The starting design is an antibody Fv modelled against eukaryotic translation initiation factor 1b (isoform X2). Its heavy chain (HC) and light chain (LC) close around an acidic loop, with the LC also resting on neighboring helices.

Target: MSTIQNLQSFGTEDYIHIRIQQRNGRKTLTTVQGIADDYDKKKLVKAFKKKFACNGTVIEHPEYGEVIQLQGDQRKNICQFLLEVGIVKEEQLKVHGF

Starting design: VH: QVKLVESGGGVVQPGRSLRLSCEASGFTFSDFEMHWVRQAPGKGLEWVAVIRSDGSNKYYADSVKGRFTISRDNSKNTVFMQMDSLRAEDTAVYYCHRGDRYSPTRLDYWGQGTLVTVSS VL: DIQMTQSPSTLSASVGDRVTITCRASQSIFARPAWYQQKAGKAPKLLIYKTSTLQSGVPSRFSGSGSETDFTLTISSLQPDDVATYYCQQYHLNKATFGQGTKVEIK

Predicted complex (target, then binder):
Amino acid sequence: MSTIQNLQSFGTEDYIHIRIQQRNGRKTLTTVQGIADDYDKKKLVKAFKKKFACNGTVIEHPEYGEVIQLQGDQRKNICQFLLEVGIVKEEQLKVHGF
Amino acid sequence: QVKLVESGGGVVQPGRSLRLSCEASGFTFSDFEMHWVRQAPGKGLEWVAVIRSDGSNKYYADSVKGRFTISRDNSKNTVFMQMDSLRAEDTAVYYCHRGDRYSPTRLDYWGQGTLVTVSS
Amino acid sequence: DIQMTQSPSTLSASVGDRVTITCRASQSIFARPAWYQQKAGKAPKLLIYKTSTLQSGVPSRFSGSGSETDFTLTISSLQPDDVATYYCQQYHLNKATFGQGTKVEIK
Repeated sequence: MSTIQNLQSFGTEDYIHIRIQQRNGRKTLTTVQGIADDYDKKKLVKAFKKKFACNGTVIEHPEYGEVIQLQGDQRKNICQFLLEVGIVKEEQLKVHGF
Repeated sequence: QVKLVESGGGVVQPGRSLRLSCEASGFTFSDFEMHWVRQAPGKGLEWVAVIRSDGSNKYYADSVKGRFTISRDNSKNTVFMQMDSLRAEDTAVYYCHRGDRYSPTRLDYWGQGTLVTVSS
Repeated sequence: DIQMTQSPSTLSASVGDRVTITCRASQSIFARPAWYQQKAGKAPKLLIYKTSTLQSGVPSRFSGSGSETDFTLTISSLQPDDVATYYCQQYHLNKATFGQGTKVEIK
């Protein structure tokens, strides 16, 4: 089962890709791809879960590194958080499905 | 076996230019970003520049921005650094190293370095 | 840009001593820094990445820890082969920053 369908272009770009995927059965997932593994994505997810009151996890991909998954449509919340923390610039964000 | 060989260093006067090359072998060069790091004599390491695996994006330390240009030719497995308007403070051994596209601080293979000396 | 400040600048210890080197970032960005060893006349060698993951071939007496702004490299039992200069490194907004280095000597 793959919940991350757009990983094939991931990893050669400076862009951080924020996507939604709606699974059968109505629940939306938000994925975040492209944050370097040198950032602690497990602690990021912990902060996201607390601030957004959602479930989340980090998936490790052998070729593309760590990918964040959050329950719900968290695209706006993630963008605001990453910009406020200062680990991305606005021009790096690619938000899909708007 | 991964191998990185820097060349193009030498002695030049301030204000002049040099072009460094780093030739890679033993891995799929086009899968990796490439970095330059320098070390002035008796000093610590200073990161200089990075270029993404496909050449699309380049980033520089503030100390060299506008004077140095990193580039790559994936068909020749080579990364370059054009250094213009050289200053005495650019005197250093210059190392190339590959970076993991997902973990850019994991600099697991380094060349032996090439010395650049800028003096009148 | 993030500043990385290492301490101490120079450290002298006896063989078998526990040695701790610290690296402090000027701000917290959820980073997982790397540590490098450089012996005189040689290129640097990666020891630890992602704060605490040992690179292949690195002796288990090396360990890394820390979070937020304060990170440490520990050598549990200093050996003569560990005489070197050690650097921390952090990545931020597509730029890398090294600490100024810590020279480790045997008394």

All structures and binding changes here come from computational prediction, with nothing measured at the bench. Numbering is sequential along each chain and follows no antibody scheme. Binder residues carry HC or LC, and unprefixed residues are the target's.

CDR-H3, CDR-L1 and CDR-L3 surround the loop from Ala36 to Asp40. LC Phe30 lies against the helices, LC Ile29 and LC Leu93 flank Ile87, and CDR-H2 reaches a second acidic patch at Glu13 and Asp14. Each trial starts from the incumbent, the best design so far.

The first trial is HC S103N, at a CDR-H3 serine that hydrogen-bonds to Asp38. Incorporating it is predicted to reduce affinity, so the serine stays. The variant cannot be placed reliably on the target, leaving its contacts unknown. Perhaps the longer amide fits poorly where a small hydroxyl meets Asp38.

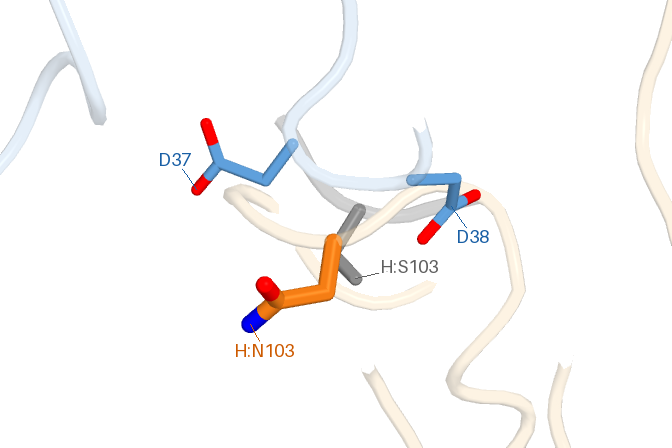
HC S103N overlaid on the earlier pose near Asp37 and Asp38, with the old side chain gray, the new one orange and target residues blue. In every panel, a dashed line is a polar contact in that particular model; some don't hold up in repeat predictions, and the text doesn't count them.

Next is LC R32L. This CDR-L1 arginine lies along Asp38 to Asp40, hydrogen-bonds to the loop's backbone and forms a salt bridge with Glu66. Taken on its own, the mutation appears to favor binding in the model, and it enters the incumbent. Leucine keeps the packing and the main-chain bond to Asp38 but loses the side-chain polar contacts, while LC Lys50 switches from Asp37 to Glu66. Removing a positive charge near Lys41 may help.

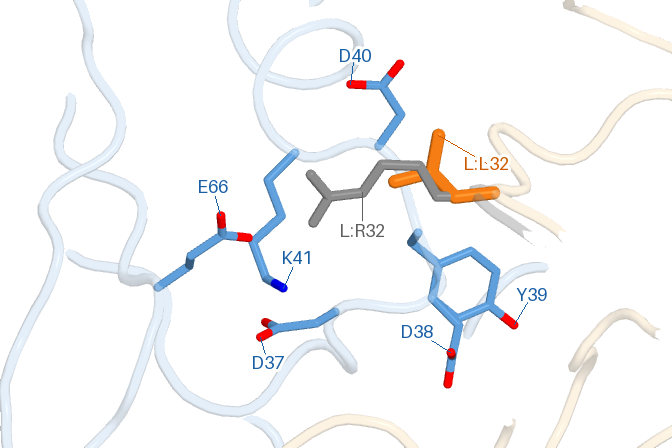
LC R32L beside Asp37 through Lys41 and Glu66.

HC R52K and HC S53R come together in CDR-H2, where the old arginine touches Glu13 and pairs with Asp14, and the serine hydrogen-bonds to Glu13. With both tried, binding to the target rises, per the model, and both carry forward. HC Lys52 rests on Asp14, while HC Arg53 lies across both acids and takes over the salt bridge. Extra positive charge plausibly suits this patch, though neither mutation can be credited alone.

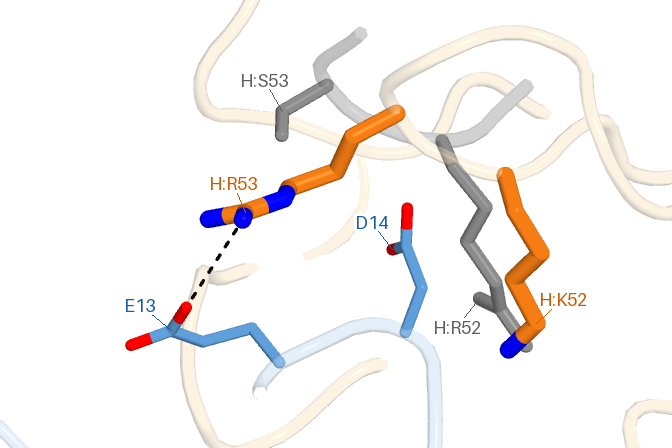
HC R52K and HC S53R beside Glu13 and Asp14.

The next trial combines HC T105G with the reversion LC L32R. The threonine contacts Asp38 through both backbone and side chain, and the leucine lies along Asp38 to Asp40. The pair likely favors complex formation, as computed, and becomes the incumbent. Glycine keeps only the backbone bond, and arginine recovers its loop hydrogen bonds and Glu66 salt bridge. LC Gln90 now bonds to the Asp38 backbone, and LC His92 reaches Tyr39 and Ile87. Since leucine was preferred earlier, arginine's value may depend on its surroundings, with glycine perhaps letting CDR-L3 settle closer.

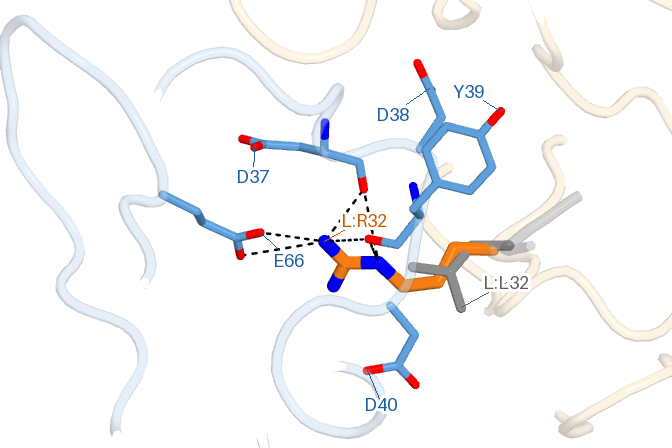
LC L32R beside Asp37 through Asp40 and Glu66.

HC P104S with LC R32Y replaces a proline resting on Ala36 and the restored arginine. The computed verdict is greatly reduced binding, and the incumbent stands. Serine adds a backbone bond to Asp38, but tyrosine lacks arginine's bonds to Asp37, Tyr39 and Glu66. HC Tyr102 also loses its packing along Glu63 to Gly65, suggesting that the disturbance spreads through CDR-H3.

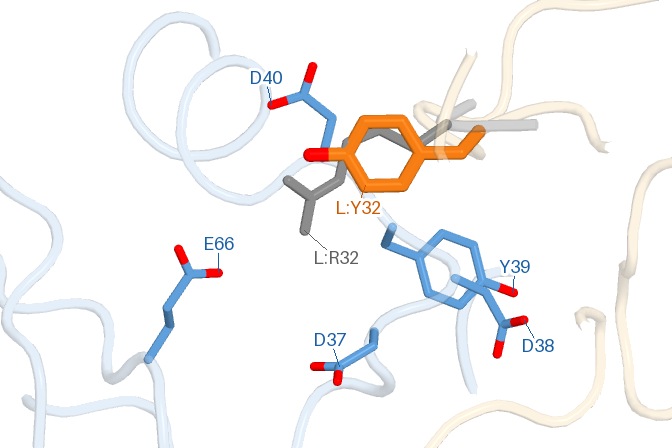
LC R32Y, from the paired trial, beside Asp37 through Asp40 and Glu66.

HC D31K and HC D54I remove two negative charges, the former with no lasting target contact and the latter close to Asp14. Incorporating them is expected to leave affinity about the same, so neither is kept. The lysine stays unengaged, isoleucine touches Asp14, and HC Arg53 gains a salt bridge to Glu13. These attractive-looking contacts do not explain the flat result.

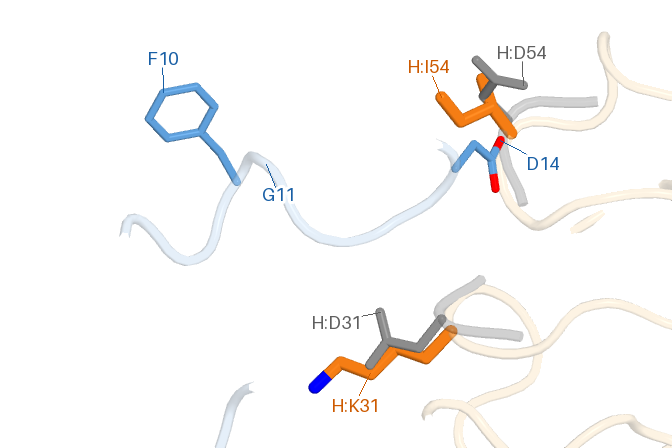
HC D54I and HC D31K, with Phe10, Gly11 and Asp14.

LC R32P and LC N94G change the loop-binding arginine and a CDR-L3 asparagine that hydrogen-bonds to Gln92. Taken together, they appear to strongly disfavor binding in the model and are dropped. Proline touches only Asp40, and glycine makes no stable contact. Proline has no amide hydrogen and restricts the backbone, which could explain losing the main-chain bond to Asp38, but the lost Gln92 bond may matter too.

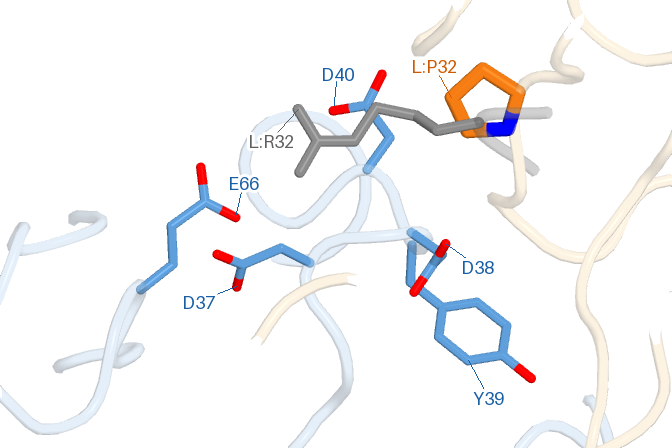
LC R32P beside Asp37 through Asp40 and Glu66.

LC R32Y now comes alone, at the arginine linking the loop backbone to Glu66. Tried this way, binding drops, per the model, and arginine stays. Tyrosine retains the packing and main-chain bond without the side-chain polar contacts, and LC Gln90 and LC His92 lose their hydrogen bonds to the loop. Leucine did well without a charge in an earlier background, so the bulky ring may be part of the problem.

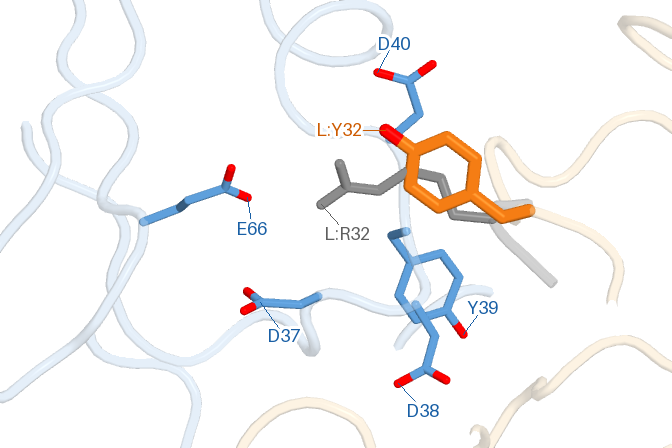
LC R32Y alone, beside Asp37 through Asp40 and Glu66.

LC F30I and LC L93V shrink two hydrophobic side chains. The phenylalanine touches Lys43, Leu44, Ala47 and Phe81, and the leucine covers Ile87 to Lys89. By prediction, the pair likely disfavors complex formation, so it is set aside. Both backbone bonds survive, but isoleucine packs only against Leu44 and valine misses Val88. The shorter, beta-branched residues probably bury less nonpolar surface.

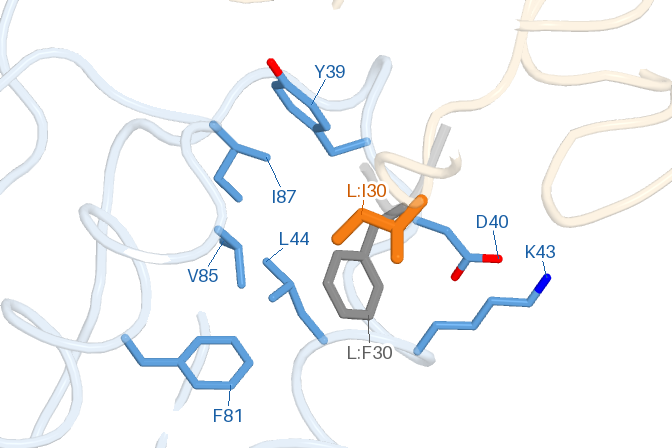
LC F30I among Lys43, Leu44, Phe81, Val85 and Ile87.

Then come HC Y102L and LC I29Y. The old tyrosine lies along Glu63 to Gly65 and bonds to the backbones of Asp37 and Glu63, while the isoleucine touches Ile87. The modelled verdict is essentially unchanged binding, and the incumbent remains. Both replacements keep the local packing, and the Asp37 bond persists although the Glu63 bond goes. These positions may tolerate various large side chains, unless opposing effects cancel.

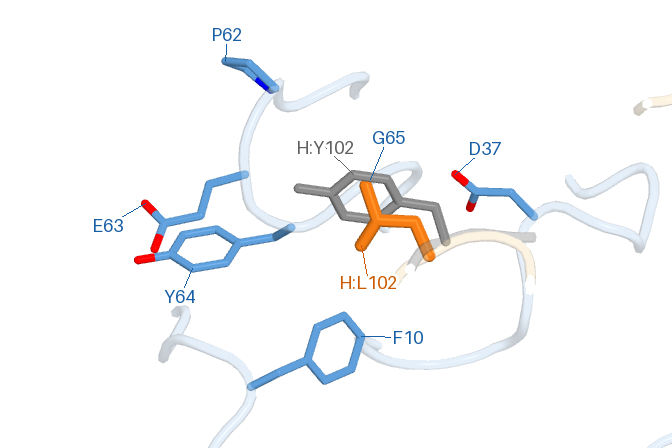
HC Y102L beside Asp37 and Pro62 through Gly65.

HC P104S by itself tests the proline against Ala36. Incorporating it is predicted to reduce affinity, so proline is retained. The serine backbone bonds to Asp38, but its Ala36 contact is gone, as are the loop hydrogen bonds from LC Gln90 and LC His92. Proline's rigidity may hold CDR-H3 in a useful shape. This mutation and LC R32Y each cost something alone, consistent with their larger combined penalty.

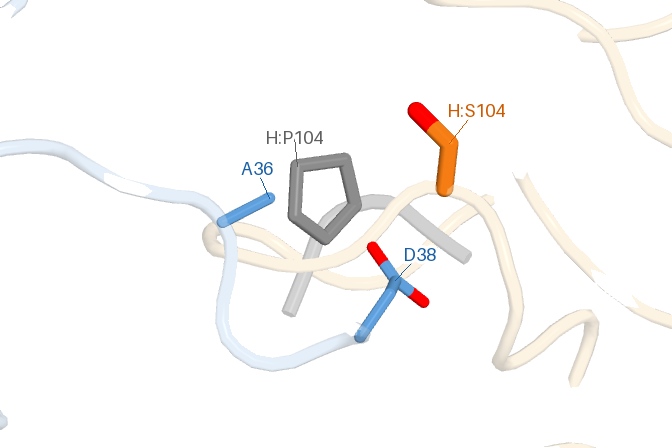
HC P104S beside Ala36 and Asp38.

HC R53S and LC R32K replace the arginines paired with Asp14 and Glu66, respectively. Taken as a pair, they appear roughly binding-neutral in the model and are not adopted. Serine hydrogen-bonds to Asp14, and lysine keeps the loop packing and main-chain bond. Neither forms the old salt bridge, which suggests those bridges are not essential.

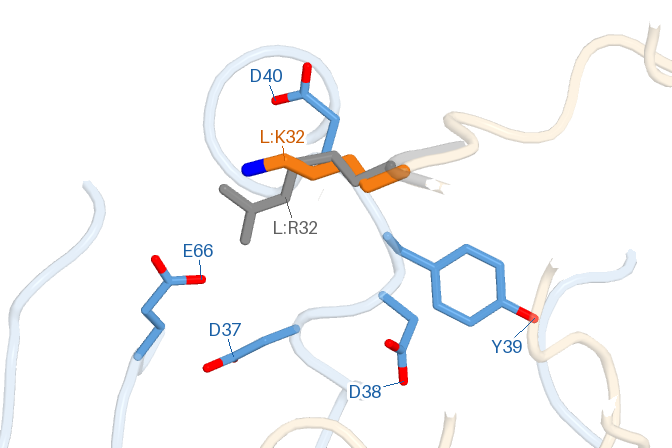
LC R32K beside Asp37 through Asp40 and Glu66.

HC R53Y and LC L93A alter the arginine over Glu13 and Asp14 and the leucine over Ile87 to Lys89. As computed, this likely leaves complex formation little affected, and the incumbent holds. Tyrosine spreads across Thr12 to Asp14, and HC Lys52 picks up the Asp14 salt bridge. Alanine keeps only its backbone bond to Tyr39. Gains in CDR-H2 may offset that lost packing, or the packing may matter little.

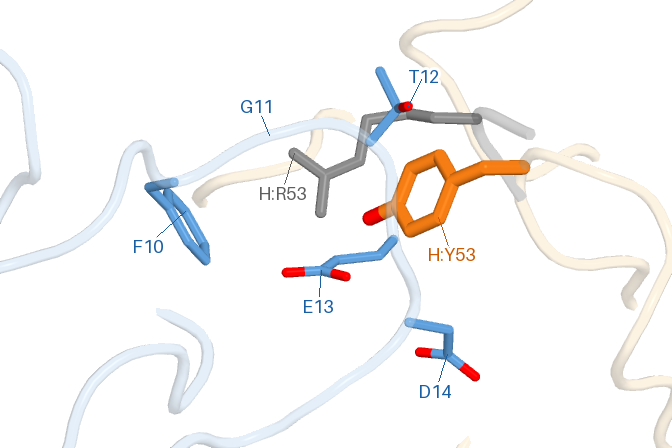
HC R53Y beside Phe10 through Asp14.

HC S103T and LC Y91R change the serine bonded to Asp38 and a tyrosine touching Ala36 and Asp38. The predicted verdict is reduced binding, so neither carries forward. Arginine gains a salt bridge to Asp38 and a backbone bond to Tyr39. However, threonine touches Asp37 and Asp38 without serine's hydrogen bond, and LC Gln90 and LC His92 lose their contacts. Crowding around Asp38 may outweigh the charge match.

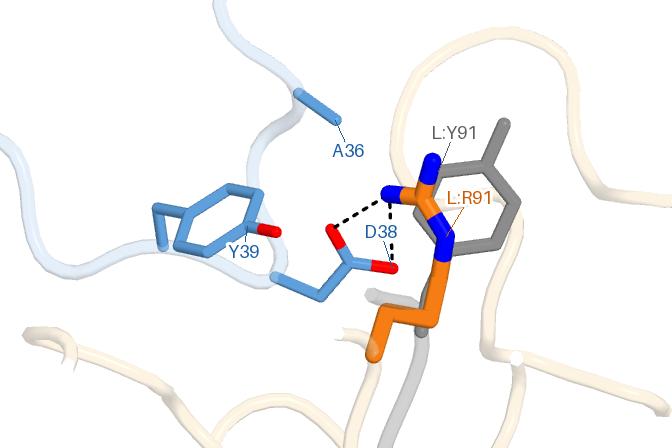
LC Y91R beside Ala36, Asp38 and Tyr39.

HC G99K puts lysine at a CDR-H3 glycine with no persistent target contact. Incorporating it is expected to reduce affinity, and glycine stays. Lysine only grazes Asp38, and although CDR-H2 gains contacts, HC Tyr102 loses its bonds to Asp37 and Glu63. The added side chain probably reshapes CDR-H3.

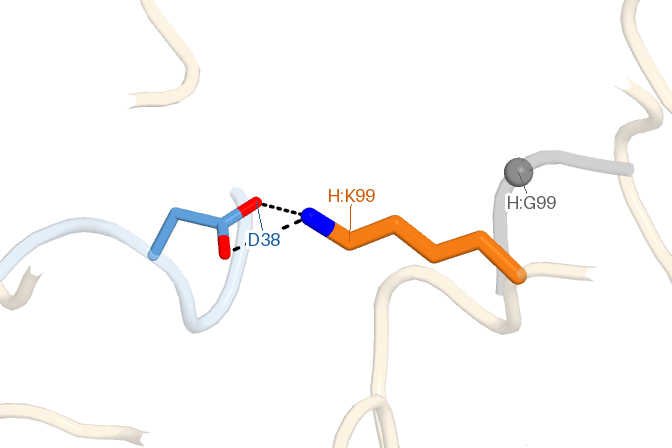
HC G99K near Asp38.

The best design overall is the one from the fourth trial, predicted to bind far better than the start. It carries HC R52K, HC S53R and HC T105G, with the original LC Arg32 restored.

Final design: VH: QVKLVESGGGVVQPGRSLRLSCEASGFTFSDFEMHWVRQAPGKGLEWVAVIKRDGSNKYYADSVKGRFTISRDNSKNTVFMQMDSLRAEDTAVYYCHRGDRYSPGRLDYWGQGTLVTVSS VL: DIQMTQSPSTLSASVGDRVTITCRASQSIFARPAWYQQKAGKAPKLLIYKTSTLQSGVPSRFSGSGSETDFTLTISSLQPDDVATYYCQQYHLNKATFGQGTKVEIK

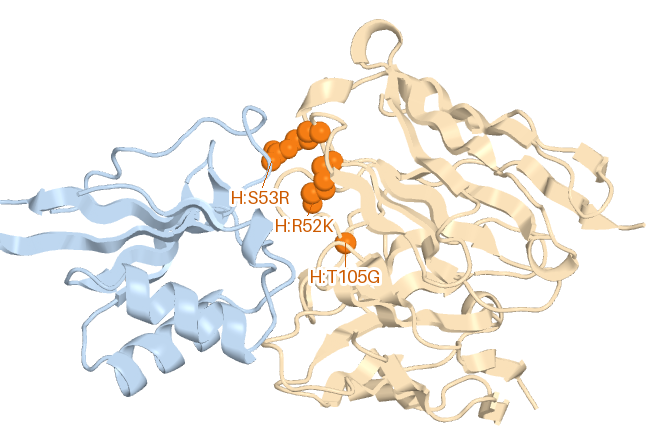
The final complex, with the target pale blue, the binder pale orange and side chains that differ from the start as orange spheres.

For this target, the predictions favor a close fit around Ala36 to Asp40, rich in backbone hydrogen bonds and centered on Asp38. In CDR-H3 that means small or shape-setting residues: HC Gly99, HC Ser103 and HC Pro104, plus HC Gly105, which is tested only alongside LC Arg32. LC position 32 suits a flexible, nonaromatic side chain that preserves the main-chain bond, with the best choice depending on its neighbors.

Around that core, they favor a large hydrophobic group such as LC Phe30 against the helices, a bulky residue at HC position 102 along Glu63 to Gly65, and a positive charge in CDR-H2 near Asp14, though this evidence comes from paired mutations. They argue against tyrosine and probably proline at LC position 32, shrinking LC Phe30 and LC Leu93 together, and adding bulk beside Asp38, even when it brings a complementary charge.